Researcher: The target is a putative transcriptional regulator from Nesterenkonia.

Target sequence: MHTIKDLMDSTPMWLRMDSSLTEASCGLTQVGTDALPLCDPDGSYLGIVTYVALERALSSMGDLAYSLRAQHLMTTTTPLVSMSSTVDEALALMATHQVEYLPVVEGGVLRGALTSSAIAAAGTPTTTAELPEARTEAPPALDLSAAPGRPGSRANLEAA

Starting minibinder: SIDEFLSLAYNAVRYAGETGTPEELEAFRERLKKRARKFLKRQGREDLEEEIFETIDGFFKEL

In silico complex, binder last:
């Protein structure tokens, strides 16, 4: 039997409020999910930045979006779990909200991150065949190799 | 939405004001207006261009 604590990444990549768009894009690619959490320096959970929010910022503002920081793109409306949550509760939230990444937050502090992939890898009683399909790991519209952090660059917009 | 665009634009101007020279900020203003024009065209709201440009200019006045 696995708990949230057993399955979570206890050292998740997280963004500062002032993290750059390049840092956010790089982190999303590295983790291979559609979201990353934001924290302040004491570990307090602030919100998340999603791949969709990044994509919308680039679509509306083009390369000027690189003047934005994580705090400007974050949302606080996504579901969370705690270490006392069950794996079944986490899977239900993922299915209901159509997400594959849940911040694990305890008393307002980020404790870890749980992904549908991590649950599937552990052989949890709920089969991976019944979970939302894992997202493609590469961000198709946010190719980091071409344009991360460069003002005025719009590399790979056409590839999307 | 237009409101979301303006919120993002405001934050981008504030950040640019912390790090940019006057010449870089002037170039940024013109690029932002050009981008706003494209955005308004996609929204079917080209009628708002003058109002939005005035709003953008106001963001720079606050720096």
């Amino acid at each position: 039997m696995h708990t949230i604590k057993d399955l979570m990444d206890s050292t998740p990549m997280w963004l500062r409020m002032d993290s750059s768009l390049t840092e956010a894009s790089c982190g999303l690619t590295q983790v291979g999910t559609d979201a990353l959490p934001l924290c302040d320096p004491d570990g307090s959970y602030l919100g998340i930045v999603t791949y969709v929010a990044l994509e919308r910022a680039l679509s509306s503002m083009g390369d000027l979006a690189y003047s934005l920081r994580a705090q400007h793109l974050m949302t606080t409306t996504t579901p969370l779990v705690s270490m006392s949550s069950t794996v079944d509760e986490a899977l239900a939230l993922m299915a209901t909200h159509q997400v594959e990444y849940l911040p694990v937050v305890e008393g307002g502090v980020l404790r870890g991150a749980l992904t549908s992939s991590a649950i599937a890898a552990a052989g949890t009683p709920t089969t991976t065949a019944e979970l939302p399909e894992a997202r493609t790991e590469a961000p198709p519209a946010l190719d980091l190799s071409a344009a991360p952090g460069r003002p005025g660059s719009r590399a790979n917009l056409e590839a999307a | 939405s237009i409101d979301e665009f303006l919120s993002l634009a405001y934050n981008a101007v504030r950040y640019a004001g912390e790090t940019g020279t006057p010449e870089e900020l002037e170039a940024f203003r013109e690029r932002l207006k050009k981008r706003a024009r494209k955005f308004l065209k996609r929204q079917g709201r080209e009628d708002l261009e003058e109002e939005i440009f005035e709003t953008i200019d106001g963001f720079f006045k606050e720096l």

Modeller: All structures and binding changes here are computed predictions, not measurements.

Researcher: Round 1 makes R35->L in the binder's second helix. What happens?

Modeller: It is predicted to destabilize the complex severely. Arginine hydrogen-bonds to the backbone of target S59 and S60 and lies against S60, M61 and L64. With leucine, the binder has no reliable placement. Leucine's side chain cannot form hydrogen bonds, which probably explains the loss. The starting design remains the template, the best design so far.

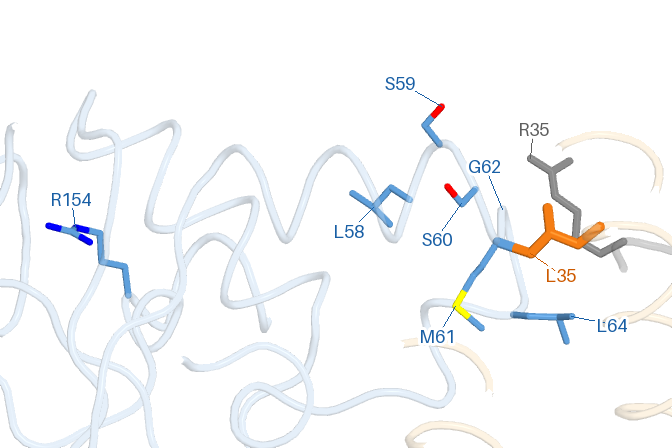
Binder R35->L near target S59, S60, M61 and L64, with the old side chain gray, the new one orange and target residues blue. Dashes in these pictures mark polar contacts in a single prediction; a bond that most other predictions lack is treated as absent in the text.

Researcher: Round 2 tries N11->F, in the binder's first helix.

Modeller: Predicted stability is essentially unchanged. Both side chains rest against target H72, and the ring finds no additional partner. The template keeps N11.

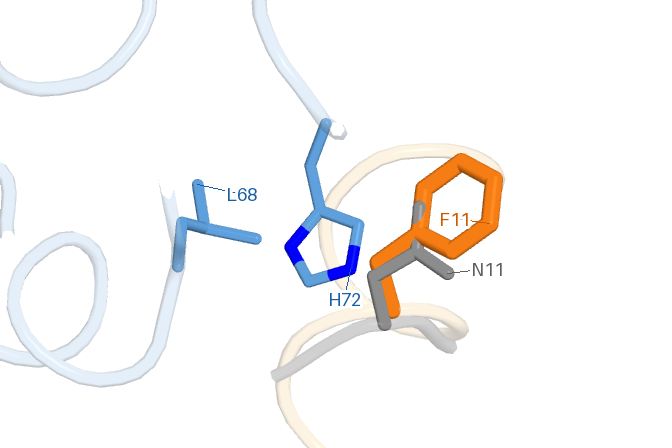
Binder N11->F beside target L68 and H72.

Researcher: What about A16->V, on the same helix, in round 3?

Modeller: This mutation is predicted to stabilize the complex. Alanine has no lasting contact with the target, while valine just grazes target S67. The extra bulk may fill space at the interface edge, though so faint a contact hardly explains the gain. V16 enters the template.

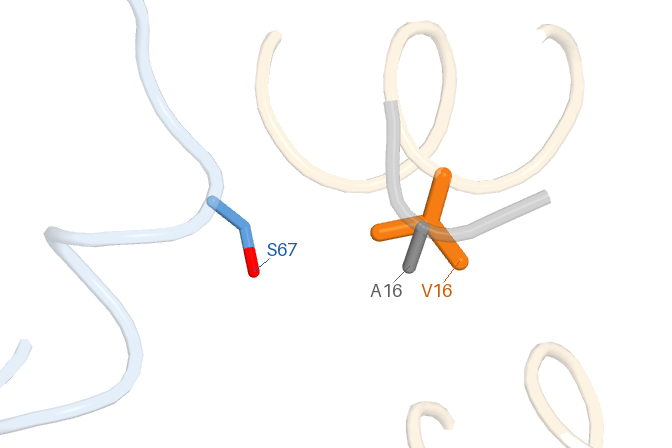
Binder A16->V beside target S67.

Researcher: Round 4 makes L32->F in the second helix.

Modeller: A large destabilization is predicted. Leucine sits against target L64, and phenylalanine reaches both M61 and L64, so the contacts alone don't explain it. Perhaps the rigid ring fits poorly and shifts the helices. Touching more of the target need not mean fitting it better, and L32 stays.

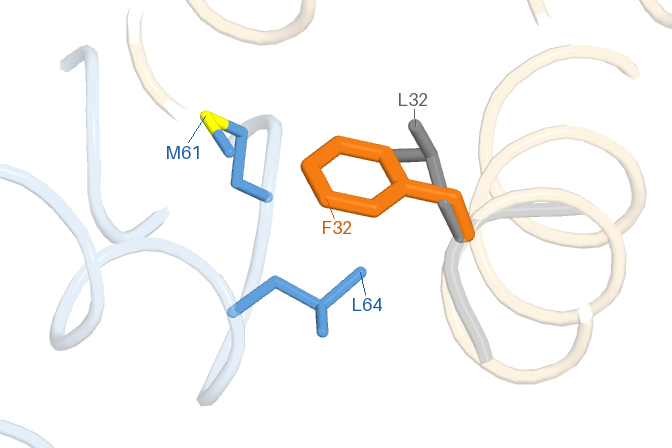
Binder L32->F with target M61 and L64, the old binder overlaid on the new pose.

Researcher: How does R35->Q fare in round 5?

Modeller: It is predicted to stabilize the complex. Glutamine gives up the hydrogen bond to the backbone of target S59, but keeps the one to S60 and still lies against M61 and L64. Set beside leucine's result, this suggests the position needs a hydrogen-bond donor but no positive charge. The shorter side chain may also cost less to hold in place. The template takes Q35.

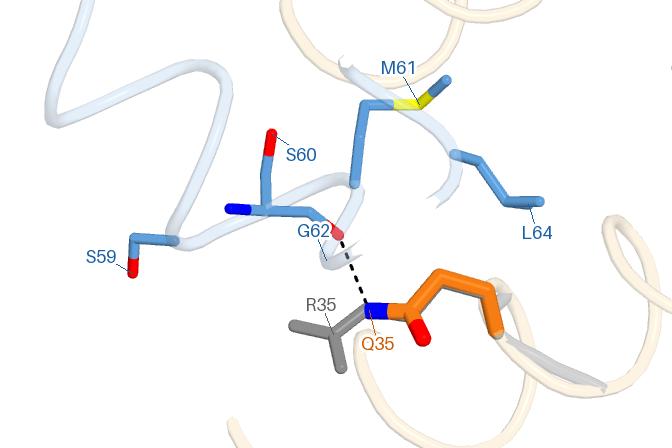
Binder R35->Q with target S59, S60, M61 and L64, the old binder overlaid on the new pose.

Researcher: Round 6 tries N11->Y in the first helix.

Modeller: Tyrosine is predicted to destabilize the complex. It meets target H72, just as asparagine does. Phenylalanine was neutral on an earlier template, so the hydroxyl may be awkward in these surroundings, but the contacts show no cause. N11 is retained.

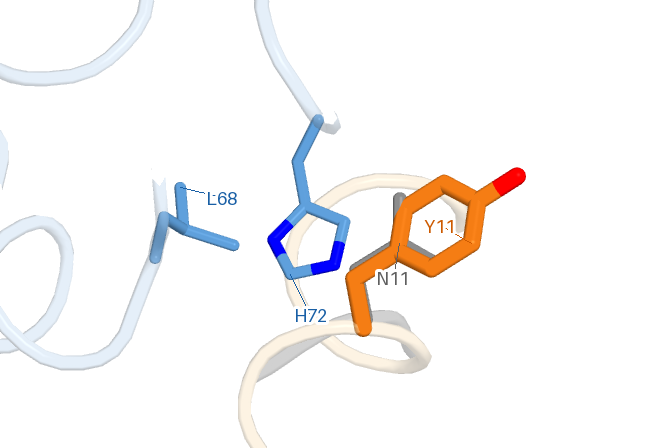
Binder N11->Y beside target L68 and H72.

Researcher: Round 7 combines L8->V in the first helix with R31->M and Q35->F in the second.

Modeller: Together they are predicted to destabilize the complex greatly, leaving no convincing bound arrangement. In the template, L8 nestles among target A57, M61 and L68, R31 leans on target L64, and Q35 bonds to the backbone of target S60. Valine shortens the reach into a hydrophobic patch, and phenylalanine removes a donor. Either could matter, but no mutation can be blamed individually, and none is kept.

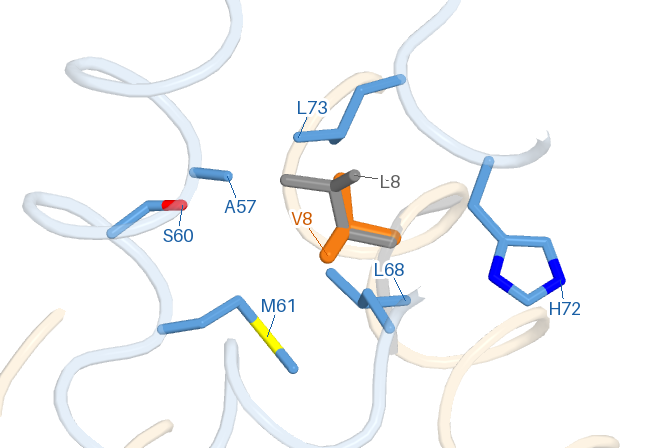
Binder L8->V among target A57, M61 and L68, the variant overlaid on the earlier design's pose.

Researcher: And F5->L, L8->F and R31->W in round 8?

Modeller: The prediction is a strongly destabilized complex, with the binder's position uncertain. The template's F5, in the first helix, covers target S60 and M61, next to the patch that binder L8 fills. All the replacements are hydrophobic, so shape probably matters as well as oiliness, though their effects can't be separated. The template stands.

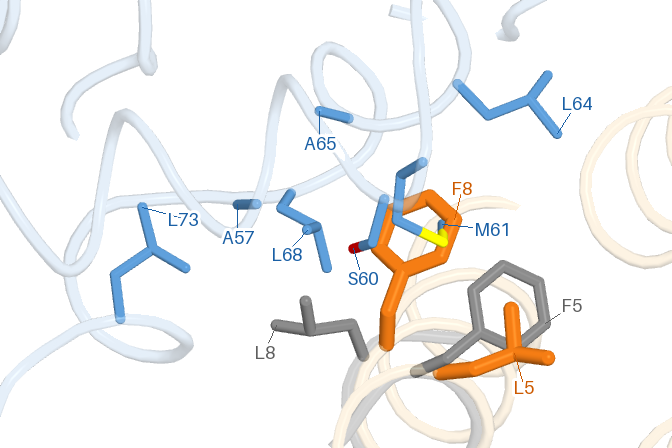
Binder L8->F and F5->L near target A57, S60, M61 and L68, the variant overlaid on the earlier design's pose.

Researcher: Round 9 makes K41->R in the second helix.

Modeller: The complex is predicted to be about as stable as before. Neither side chain engages the target steadily, and the swap preserves the positive charge. K41 stays.

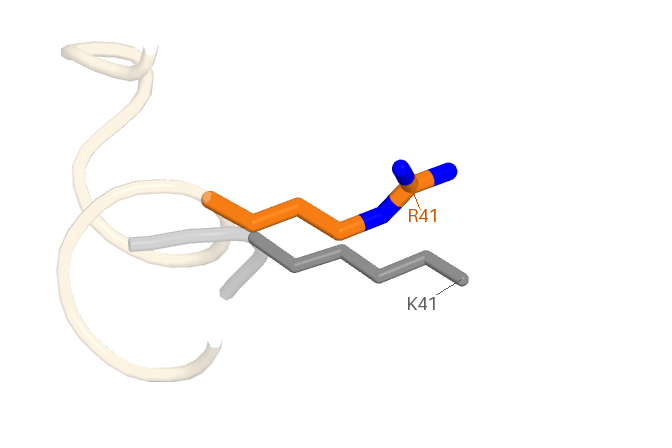
Binder K41->R, with no target residue near enough to draw.

Researcher: What does S7->T, in the first helix, do in round 10?

Modeller: It has no appreciable effect on predicted stability. Threonine adds a methyl group and keeps a hydroxyl, but neither residue makes a persistent contact with the target. The template keeps S7.

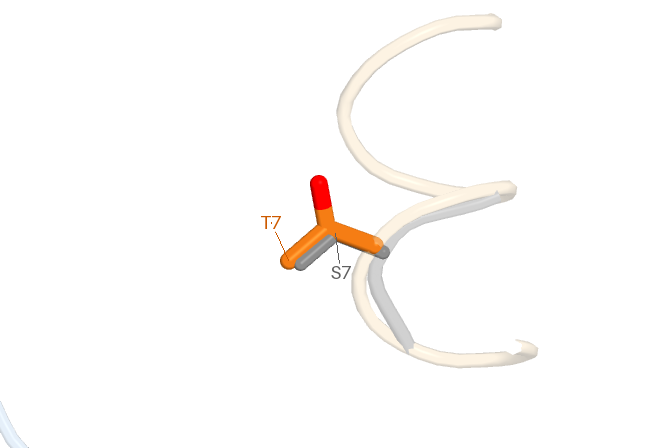
Binder S7->T, with no target residue within drawing range.

Researcher: Round 11 tries L8->R.

Modeller: That is predicted to destabilize the complex sharply, and no dependable binding position emerges. Leucine's partners, target A57, M61 and L68, are all nonpolar. Arginine would put a long, charged side chain among them, probably with nothing to compensate for its lost water. L8 remains.

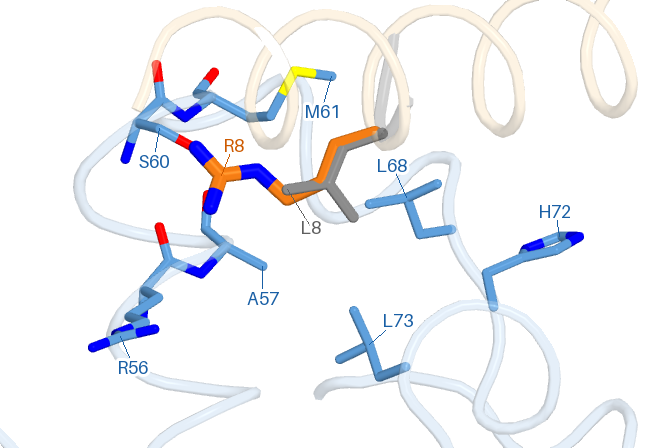
Binder L8->R among target A57, M61 and L68, the variant overlaid on the earlier design's pose.

Researcher: Round 12 combines N11->Y and Y15->E in the first helix with G20->A in a loop.

Modeller: The set is predicted to stabilize the complex. Binder Y15 lies along target S67, R69 and H72 and hydrogen-bonds to R69. Glutamate instead forms a salt bridge with R69 and hydrogen-bonds to H72 while resting against it. Binder position 11 still meets H72, position 20 has no steady target contact either way, and binder F28 loses touch with target S67.

Pairing a negative charge with that arginine is a plausible source of the gain, especially as N11->Y alone was unfavorable, but Y15->E is not isolated here. All three mutations join the template.

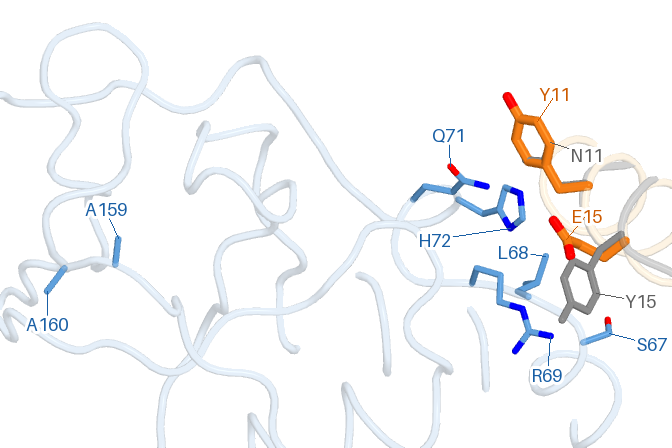
Binder Y15->E and N11->Y near target S67, L68, R69 and H72.

Researcher: How does F5->Q turn out in round 13?

Modeller: It is predicted to destabilize the complex substantially. Glutamine stays against target S60 and gains a hydrogen bond to it, but loses the ring's contact with M61. Binder L8 and L32 also come away from target M61, and binder Q35 loses its bond to the S60 backbone. The ring seems to seat the surrounding interface in a way the new hydrogen bond cannot replace. F5 is kept.

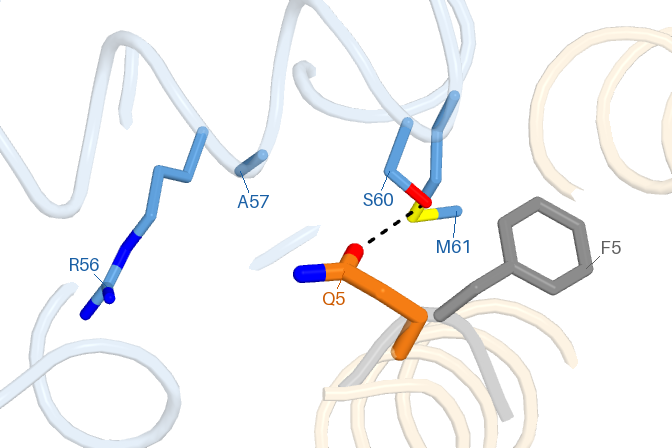
Binder F5->Q near target R56, A57, S60 and M61.

Researcher: Round 14 brings Y11->F, A12->G and L32->Q together.

Modeller: Heavy destabilization is predicted, and the binder cannot be placed with confidence. In the template, Y11 meets target H72, A12 meets target L68, and L32 meets target M61 and L64. Glycine removes a methyl group and tends to loosen helices, while glutamine brings a polar group to a greasy surface. Both are plausible causes, but neither is isolated. The template is unchanged.

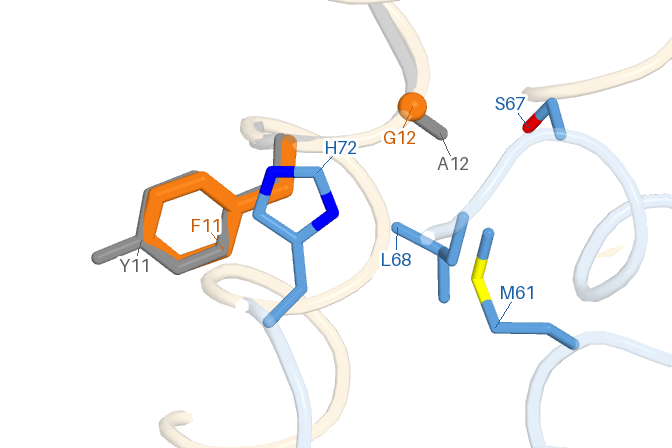
Binder Y11->F and A12->G near target L68 and H72, the variant overlaid on the earlier design's pose.

Researcher: Round 15 makes A9->I in the first helix.

Modeller: Predicted stability holds roughly level. Either residue only brushes target M61. Elsewhere, binder E4 loses its salt bridge with target R56, and binder A12 and L32 lose contact with target L68 and M61, respectively. Those contacts may be dispensable, or their loss may be offset in some unseen way. A9 stays.

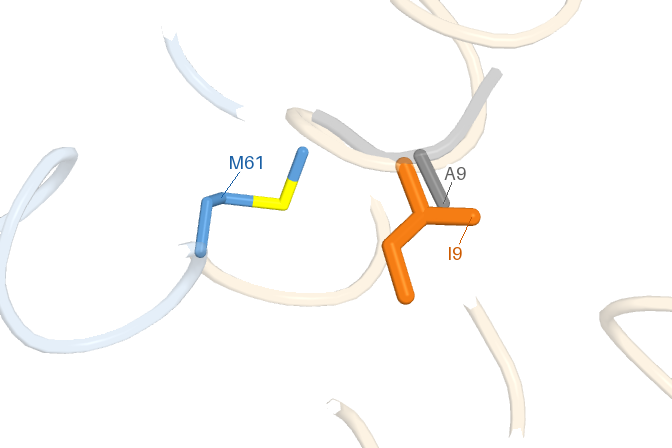
Binder A9->I beside target M61.

Researcher: What about Y11->F in round 16?

Modeller: It is predicted neither to stabilize nor to destabilize the complex noticeably. Both rings lie against target H72, suggesting that the hydroxyl matters little in this template. Y11 is retained.

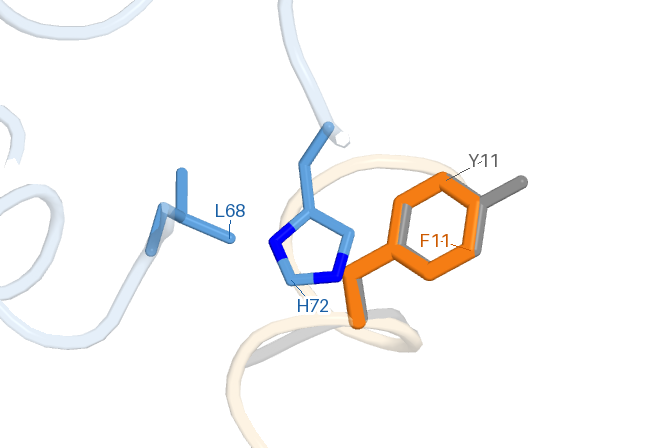
Binder Y11->F beside target L68 and H72.

Researcher: Which design is best overall?

Modeller: The template from round 12, carrying N11->Y, Y15->E, A16->V, G20->A and R35->Q. It is predicted to form a far more stable complex than the starting design, and its interface is modelled with confidence.

Final sequence: SIDEFLSLAYYAVREVGETATPEELEAFRERLKKQARKFLKRQGREDLEEEIFETIDGFFKEL

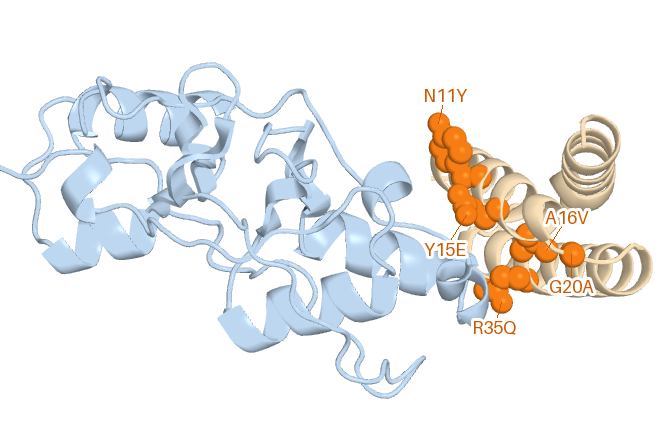
The whole final complex, with the target pale blue, the binder pale orange and side chains that differ from the start as orange spheres.

Researcher: What does this target want from a binder?

Modeller: The predictions favor a closely fitted hydrophobic center over target A57, M61, L64 and L68. On the binder, that means phenylalanine at position 5 and leucines at 8 and 32, with A12, F28 and R31 lying alongside. Position 35 appears to need a side chain that can donate a hydrogen bond to the backbone of target S60, with glutamine preferred to arginine.

Around that center, they favor valine at binder position 16 and, as part of a combined change, glutamate at 15 facing target R69 and H72. Binder E4 pairs with target R56, F39 rests on target S60, and R42 bonds to the backbone of target S59, though none of these is varied. An aromatic ring at 11 brings no predicted gain by itself, nor do the swaps at 7, 9 and 41.

The predictions argue against glutamine at 5, a charged residue such as arginine at 8, a bulky ring at 32 and a purely hydrophobic side chain at 35.